# Antibody Design Against a Bacterial Carrier Domain

The target is a carrier domain-containing protein from Acidithiobacillus ferrivorans, possibly represented here by just one domain.

Target sequence: MSIPEDLRTTVLTSVANFLGGNPAAIKPESNLEEDLQLDSTDIVDIFVDLEKKLKISLTGVKFADLKTVNGLIEAVAARMPELLA

The site is largely helical, taking in N17 to L19, much of S40 to K52, and F63. Loop residues Q37 to D39, V61, K62 and L66 complete it.

The binder is an antibody Fv, numbered sequentially along each chain.

Starting sequences: VH: QVQLVQSGAEVKETGESLNISCKVSGNSSTYNFISWVRQMPGNGLEWMGRIYLEDSETNYRPSFQGHVTISADKSTSTAYLQWRSLKASDTAMYYCARSRRRGKESYGPFLPFDIWGQGTMVTVSS VL: EIVMTQSPLTLPVTPGAPASISCRSSQSLLEYLELAFLDWYLQKPGQSPQLLIYLQSIRFSGVPDRFSGSGSGTDFTLKISRVEAEDVGVYYCMQRDRIYDFGQGTRLEIK

Predicted starting complex, target first:
């Protein structure tokens, strides 16, 4: 499955805005906790923001499966209706 | 190190007004919500309402709406809980509790209370 | 508003023994990422409450690993694998969907 670049940009921008930083400084392979120092409350907060921006439900996504920014992007992509075939 | 410092104990009579405070002291790189939590003698904890210090947006438990006023002074990082007319049933310990956000503009769900004030005992005699 | 019902209300425990506290909600709690918006707080004698567990199962910074939280839907549990004297106090669960609702508390005692 190919993940659209505008979806990747949306997720990266949401993470960057949450951190008060530049989206370009966040690499997709960055570890959410170790590299970006996001705790569980922060990550849930980002997910709620993405739900609202993308008008999707992230119900059923497991926190334990999220390690990196790519993991977050893939979790979001898996819930986008147009990406489910 | 962030701390919540509450104003001192109060002894009041029924019908008097009261304003108690909760100051966020220390360096904070986060945006803070302050909640007020009541603990009546011998009883559990009861959330009364909260305020976002950034813009003074408030949320009340419906049973406290109209009975107390929650306000804040952003310049001093201080939240207030105010009664216009105290009742004997207002005798309780009042805690303030902080919830933090790193993002300023998020609509996020309600957050846990990671820091609590020392409590303000309010005694109201008839 | 959601009614949070704890049991037992008083829990006497022998030092070193495990303890288990139940919290039941009147309706299913808000969740994201399969984490329910349920916290656990401890109020030690004469002290302010302190956060132990948030989002159902995540230990707050500095909380010993003998504390664990679990559950889903309407049924949640706080477990202490080996109770120590410093664990004495009243334990509260709390749900947080647009309002904060505490359970009535469970007083843990050393017998």
């Amino acid at each position: 499955m190919s993940i659209p670049e505008d979806l990747r940009t949306t997720v990266l921008t949401s993470v960057a805005n949450f951190l008060g930083g530049n989206p370009a400084a966040i690499k997709p392979e960055s570890n959410l906790e170790e590299d970006l120092q996001l705790d569980s409350t922060d990550i849930v907060d980002i997910f709620v923001d993405l739900e609202k921006k993308l008008k999707i439900s992230l119900t059923g996504v497991k926190f334990a499966d999220l390690k990196t920014v790519n993991g977050l992007i893939e979790a979001v992509a898996a819930r986008m209706p147009e990406l489910l075939a | 190190q962030v701390q919540l410092v509450q104003s001192g104990a109060e002894v009041k009579e029924t019908g008097e007004s009261l304003n108690i405070s909760c100051k966020v002291s220390g360096n904070s790189s986060t945006y803070n919500f302050i909640s007020w939590v009541r603990q009546m003698p011998g009883n559990g904890l009861e959330w009364m309402g909260r305020i976002y210090l950034e813009d003074s947006e408030t949320n009340y438990r419906p049973s406290f709406q109209g009975h107390v006023t929650i306000s804040a002074d952003k310049s001093t990082s201080t939240a207030y809980l105010q009664w216009r007319s105290l009742k004997a049933s207002d005798t309780a310990m009042y805690y303030c509790a902080r919830s933090r956000r790193r993002g300023k503009e998020s609509y996020g769900p309600f957050l846990p209370f990671d820091i609590w004030g020392q409590g303000t005992m309010v005694t109201v005699s008839s | 508003e959601i009614v949070m019902t704890q049991s037992p209300l008083t829990l006497p425990v022998t030092p070193g023994a495990p303890a288990s506290i139940s919290c039941r909600s009147s309706q299913s709690l808000l969740e994201y990422l399969e984490l329910a918006f349920l916290d656990w707080y401890l109020q030690k004698p004469g002290q302010s409450p302190q956060l132990l567990i948030y989002l159902q199962s995540i230990r707050f910074s500095g909380v010993p690993d003998r504390f664990s939280g679990s559950g889903s839907g309407t049924d949640f549990t706080l477990k202490i694998s080996r109770v120590e004297a410093e664990d004495v106090g009243v334990y509260y669960c709390m749900q947080r969907d647009r309002i904060y609702d505490f359970g009535q508390g469970t007083r843990l005692e050393i017998k």

All structures and outcomes here are computed rather than measured, with each effect resting on a model's assessment of the interface. Each candidate is built on the running best and compared with it. Initially that is the starting design, which the model cannot place reliably on the target.

## 1. Light-chain L33Y

Light-chain L33Y is disfavored by the calculation. It exchanges a branched aliphatic side chain in CDR-L1 for a larger aromatic one with a hydroxyl. Neither version has a dependable placement, so contacts cannot explain the difference.

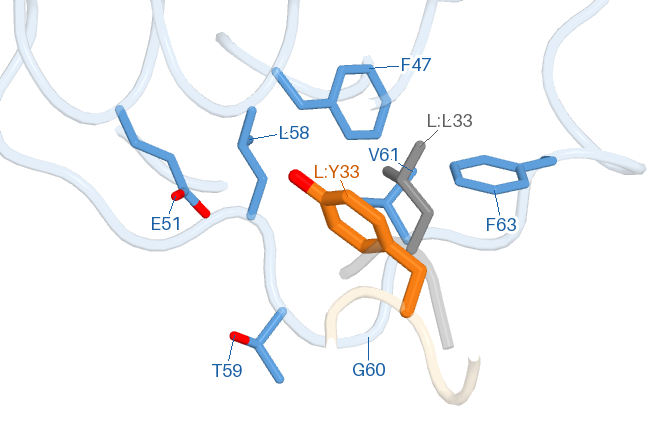
Light-chain L33Y near target F47, V61 and F63, with the old side chain gray, the new one orange and target residues blue. Each close-up shows one of several predicted models, with close polar atoms joined by dashes; the text counts only contacts that most of the models share.

## 2. Heavy-chain R102Y with light-chain Y32F

Heavy-chain R102Y with light-chain Y32F scores below the running best. CDR-H3 loses a positive charge and CDR-L1 a hydroxyl. Docking remains uncertain, and neither mutation can be singled out.

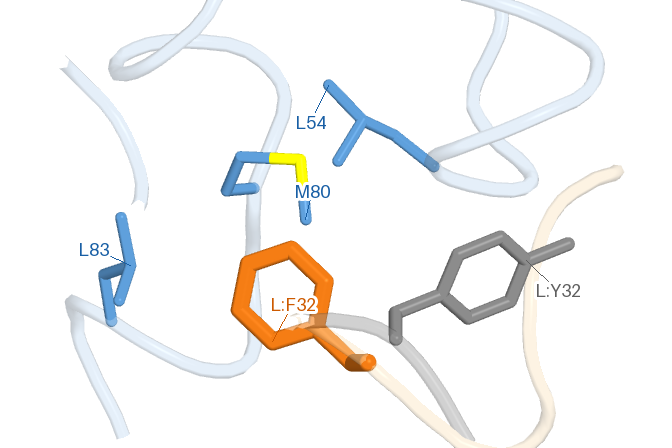
Light-chain Y32F near target L54, M80 and L83, with the old binder overlaid on the new pose.

## 3. Heavy-chain R101N with light-chain L33Y

Combining heavy-chain R101N with light-chain L33Y gives a poorer predicted binder. A short, neutral amide replaces a CDR-H3 arginine, and the pose is still unresolved. Since L33Y is disfavored alone, this says little about R101N.

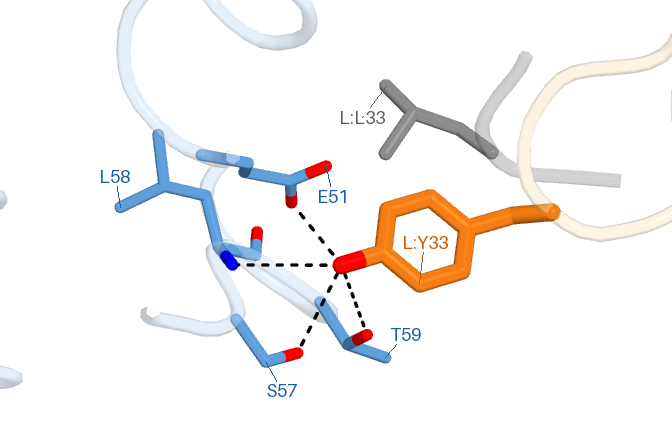
Light-chain L33Y near target E51, L58 and T59, with the old binder overlaid on the new pose.

## 4. Heavy-chain S106R with light-chain L35P

The calculation disfavors heavy-chain S106R with light-chain L35P. The first adds charge to CDR-H3, while the second restricts the CDR-L1 backbone. There are no trustworthy contacts to interpret.

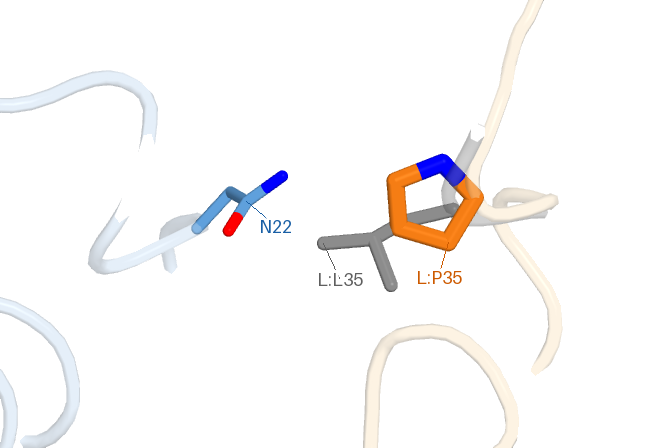
Light-chain L35P near target N22, with the old binder overlaid on the new pose.

## 5. Heavy-chain P112L with light-chain E34Q/F37I

Heavy-chain P112L with light-chain E34Q/F37I scores below the running best. CDR-H3 gives up a proline, and CDR-L1 a negative charge and an aromatic ring. The antibody again finds no clear placement, leaving the cause open.

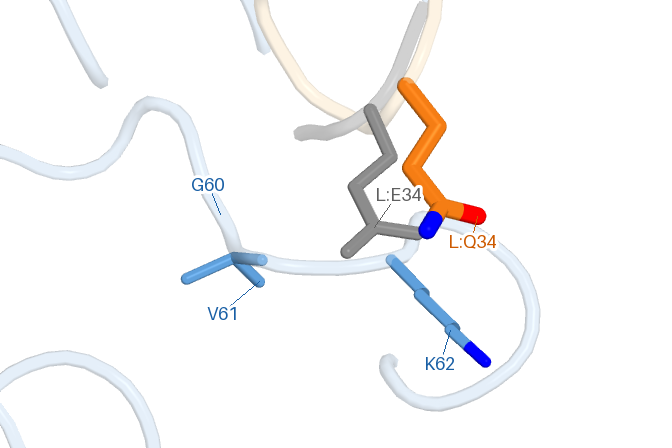
Light-chain E34Q near target G60, V61 and K62.

## 6. Heavy-chain P109V with light-chain L33I/L55T

Heavy-chain P109V with light-chain L33I/L55T is a poorer predicted binder. All three mutations introduce beta-branched side chains, in CDR-H3, CDR-L1 and CDR-L2 respectively. The pose is too uncertain to suggest why the combination loses.

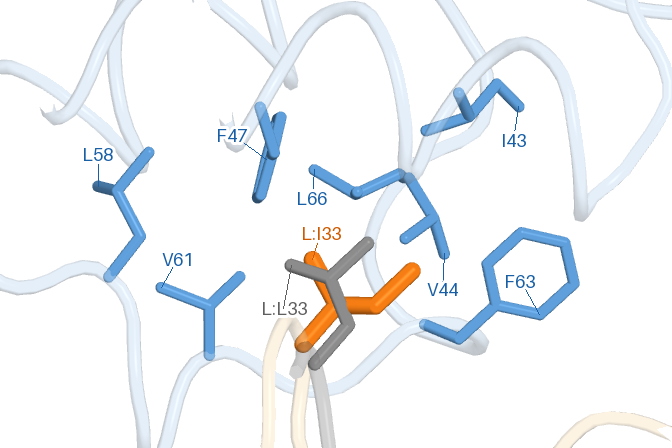
Light-chain L33I near target V44, F47, V61, F63 and L66.

## 7. Light-chain L33W

Light-chain L33W is disfavored by the calculation. Both aromatic replacements tested alone here thus fall below leucine. Excess bulk is a possible reason, though there is no reliable pose to confirm it. The starting design remains the running best.

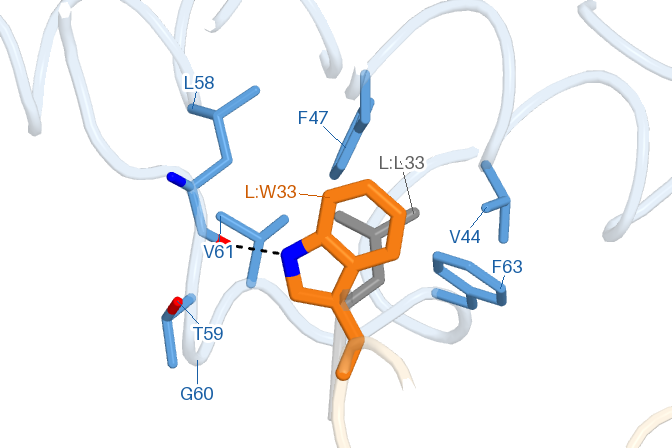
Light-chain L33W near target V44, F47, V61 and F63.

## 8. Heavy-chain G103V

Heavy-chain G103V is a better predicted binder and becomes the running best. The model now places the antibody with confidence, with this CDR-H3 valine resting against target N17 and F18.

Glycine has no side chain to offer, whereas valine presents a compact nonpolar surface suited to a phenylalanine ring. It also limits backbone freedom, which may help settle the loop.

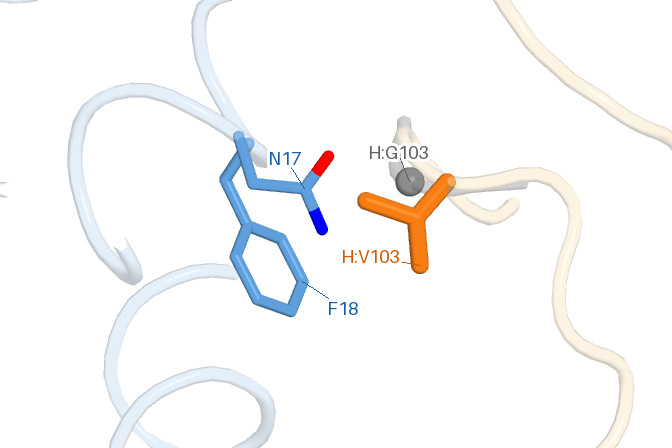
Heavy-chain G103V beside target N17 and F18.

## 9. Heavy-chain Y107A

Heavy-chain Y107A scores about level with the running best and is not kept. The CDR-H3 tyrosine hydrogen-bonds to target D49 and lies against K52, while alanine makes no persistent contact. Apparently those interactions contribute little overall: a visible hydrogen bond need not be an important one.

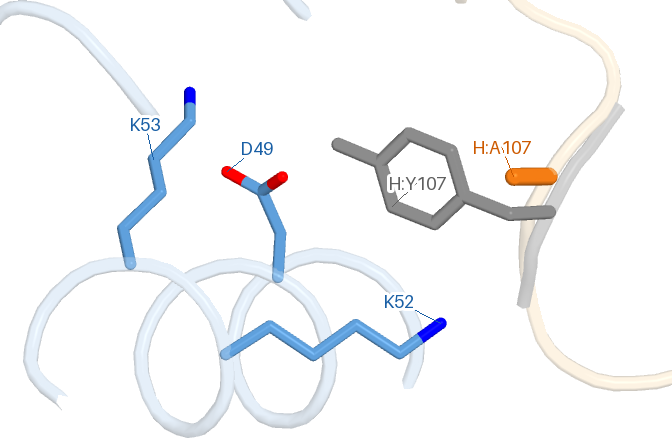
Heavy-chain Y107A near target D49, K52 and K53.

## 10. Heavy-chain Y107P with light-chain E34D

The calculation favors heavy-chain Y107P with light-chain E34D, and both are carried forward. Proline gives up the hydrogen bond to target D49, stays against K52 and adds contact with V48, which heavy-chain P109 ceases to touch. In CDR-L1, glutamate merely rests against target K62, whereas the shorter aspartate forms a salt bridge with it.

Since alanine shows the tyrosine to be dispensable, proline may stiffen the loop at little cost. The new charge pairing could equally account for the gain.

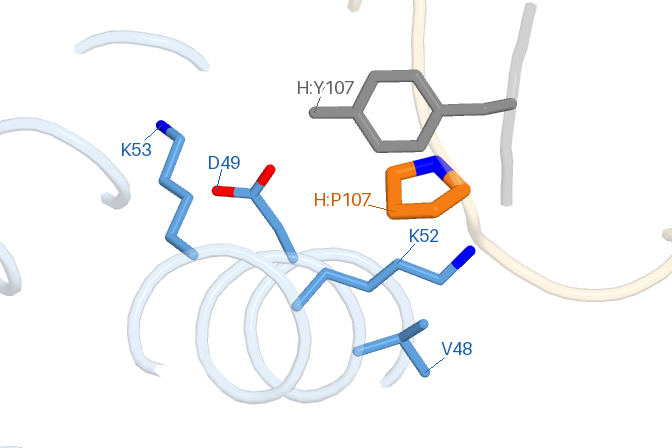
Heavy-chain Y107P beside target V48, D49 and K52.

## 11. Heavy-chain I34V/S99G with light-chain Y32R

Heavy-chain I34V/S99G with light-chain Y32R scores above the running best and replaces it. The heavy-chain positions, in CDR-H1 and CDR-H3, have no lasting target contact before or after. Light-chain Y32 lies against target V44, V48 and E51; arginine instead runs along F47 and V48 and forms a salt bridge with E51. Heavy-chain P109 and light-chain L55 take up contact with V44.

Arginine suits a hydrophobic patch with an acidic rim, because its hydrocarbon stem can cover the patch while its tip pairs with the acid. That is a plausible explanation, but the smaller heavy-chain residues may also help by reshaping the loops.

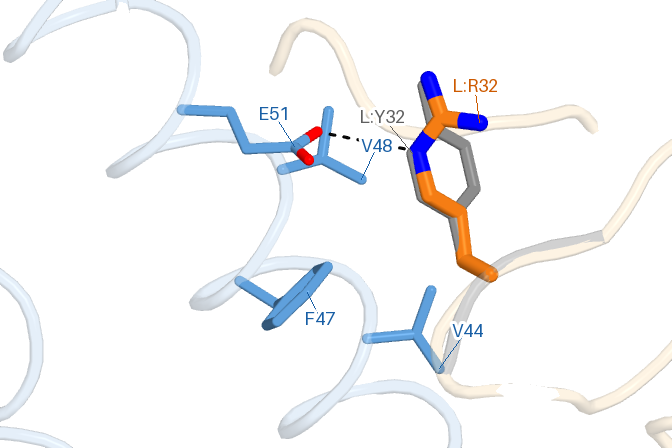
Light-chain Y32R beside target V44, F47, V48 and E51.

## 12. Light-chain Y54L

Light-chain Y54L is favored by the calculation and joins the running best. This framework tyrosine sits against target S40 and hydrogen-bonds to its backbone, whereas leucine only grazes S40 and T41. The contacts do not explain the gain, although a smaller side chain might let neighboring loops sit more comfortably.

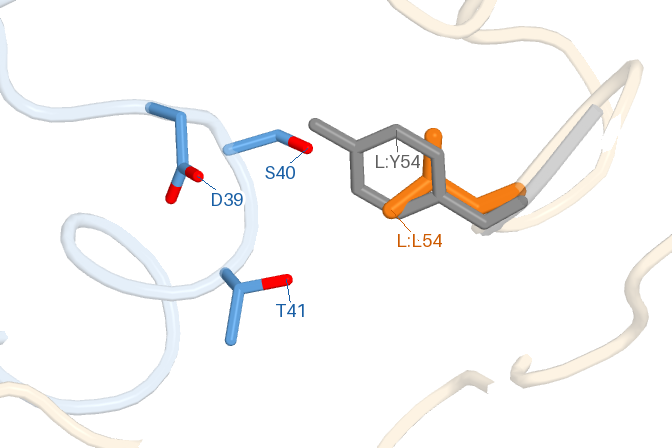
Light-chain Y54L near target D39, S40 and T41.

## 13. Heavy-chain S106P/G108T with light-chain D97S

Heavy-chain S106P/G108T with light-chain D97S is a poorer predicted binder. In CDR-H3, position 106 loses its faint contact with target D45. G108 only brushes D45 and V48, while threonine presses against V44, D45 and V48 and hydrogen-bonds to D45. Light-chain position 97, in CDR-L3, has no sustained target contact either way.

Heavy-chain P107 gains contact with D45 and trades its packing against K52 for a backbone hydrogen bond, and P109 leaves V44. The added contacts may come at the price of a distorted loop, though no single mutation can be blamed.

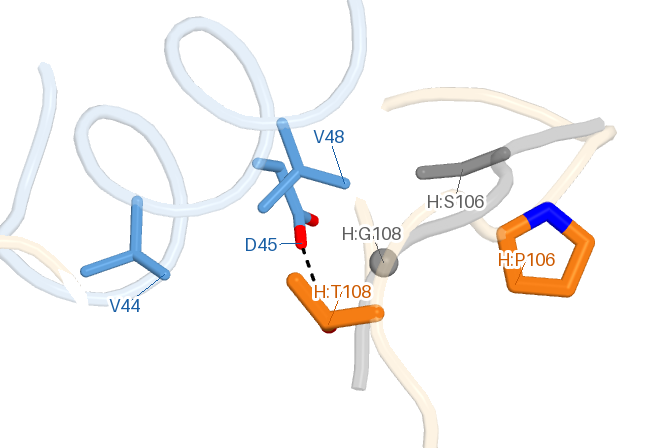
Heavy-chain G108T and S106P near target V44, D45 and V48.

## 14. Heavy-chain R101F/P107I

Heavy-chain R101F/P107I scores far below the running best. R101 forms a salt bridge with target D45, which phenylalanine scarcely reaches. P107 lies against V48, D49 and K52; isoleucine keeps D49 and makes a backbone hydrogen bond to K52, but loses V48. Heavy-chain P109 again leaves V44.

Losing both a charge pair and a backbone constraint could explain the large drop, but their shares are unknown.

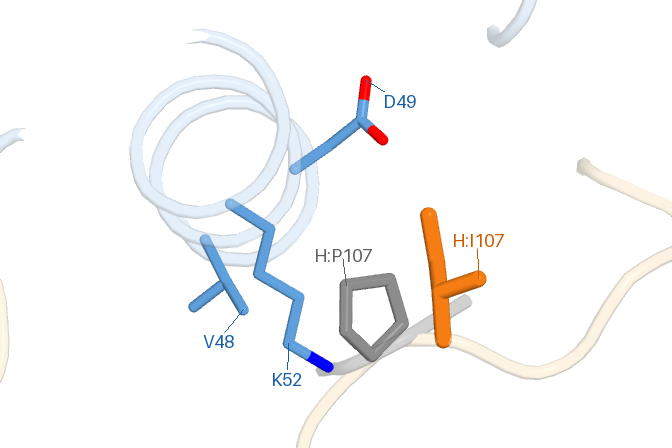
Heavy-chain P107I beside target V48, D49 and K52.

## 15. Heavy-chain R101S

Heavy-chain R101S is disfavored by the calculation. Serine cannot replace the salt bridge and makes only marginal contact with target D45. Heavy-chain P107 gains contacts with F18 and D45 and a backbone hydrogen bond to K52, while P109 loses V44.

This single mutation isolates the value of the arginine. Candidates with asparagine or phenylalanine here also lose, albeit with other changes, which fits a need for a long, positive side chain.

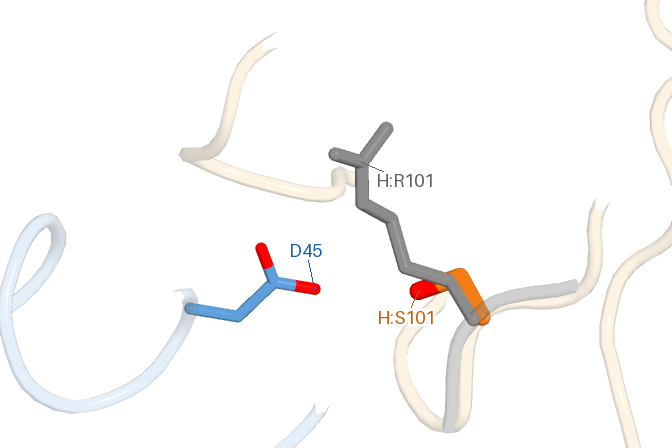
Heavy-chain R101S near target D45.

## What this target wants from a binder

The overall best is candidate 12, carrying heavy-chain I34V/S99G/G103V/Y107P and light-chain Y32R/E34D/Y54L. It scores far above the starting design, and its predicted interface is confident.

Final sequences: VH: QVQLVQSGAEVKETGESLNISCKVSGNSSTYNFVSWVRQMPGNGLEWMGRIYLEDSETNYRPSFQGHVTISADKSTSTAYLQWRSLKASDTAMYYCARGRRRVKESPGPFLPFDIWGQGTMVTVSS VL: EIVMTQSPLTLPVTPGAPASISCRSSQSLLERLDLAFLDWYLQKPGQSPQLLILLQSIRFSGVPDRFSGSGSGTDFTLKISRVEAEDVGVYYCMQRDRIYDFGQGTRLEIK

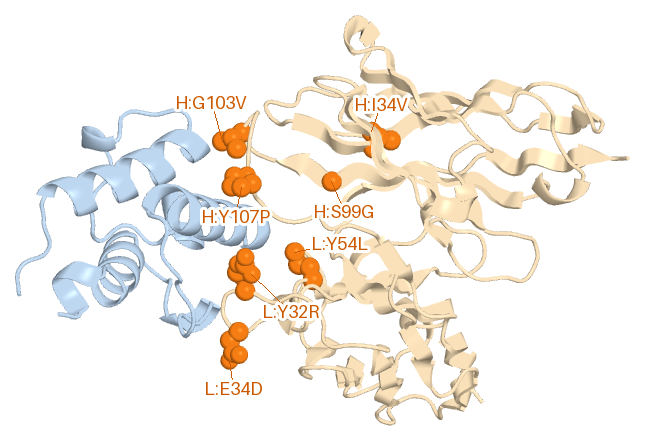
The whole final complex, with the target pale blue, the binder pale orange and side chains that differ from the start as orange spheres.

The predictions favor positive side chains facing the target's acidic residues. Heavy-chain R100 pairs with D39 and D42, R101 with D45, and R102 with D42, while also touching F18 and L38 and hydrogen-bonding to the Q37 backbone. Light-chain R32 pairs with E51. Of these, only R101 is tested alone. The light-chain D34 bridge to K62 is not among the final contacts, so its role is less certain.

They also favor compact nonpolar residues in CDR-H3: heavy-chain V103 against target N17 and F18, P107 against V48, D49 and K52, and P109 against V44. Light-chain L33 fits among target V44, F47, V61, K62, F63 and L66, with a backbone hydrogen bond to F63. Light-chain L35, F37, L55 and I58 extend this nonpolar cover over S40, V44 and F63, and leucine is preferred to tyrosine at light-chain 54.

The predictions argue against removing the charge at heavy-chain 101 and, more tentatively, against aromatics at light-chain 33 or remodeling heavy-chain 106 to 108 in ways that pull P109 off target V44. Extra hydrogen bonds alone do not make a better predicted binder.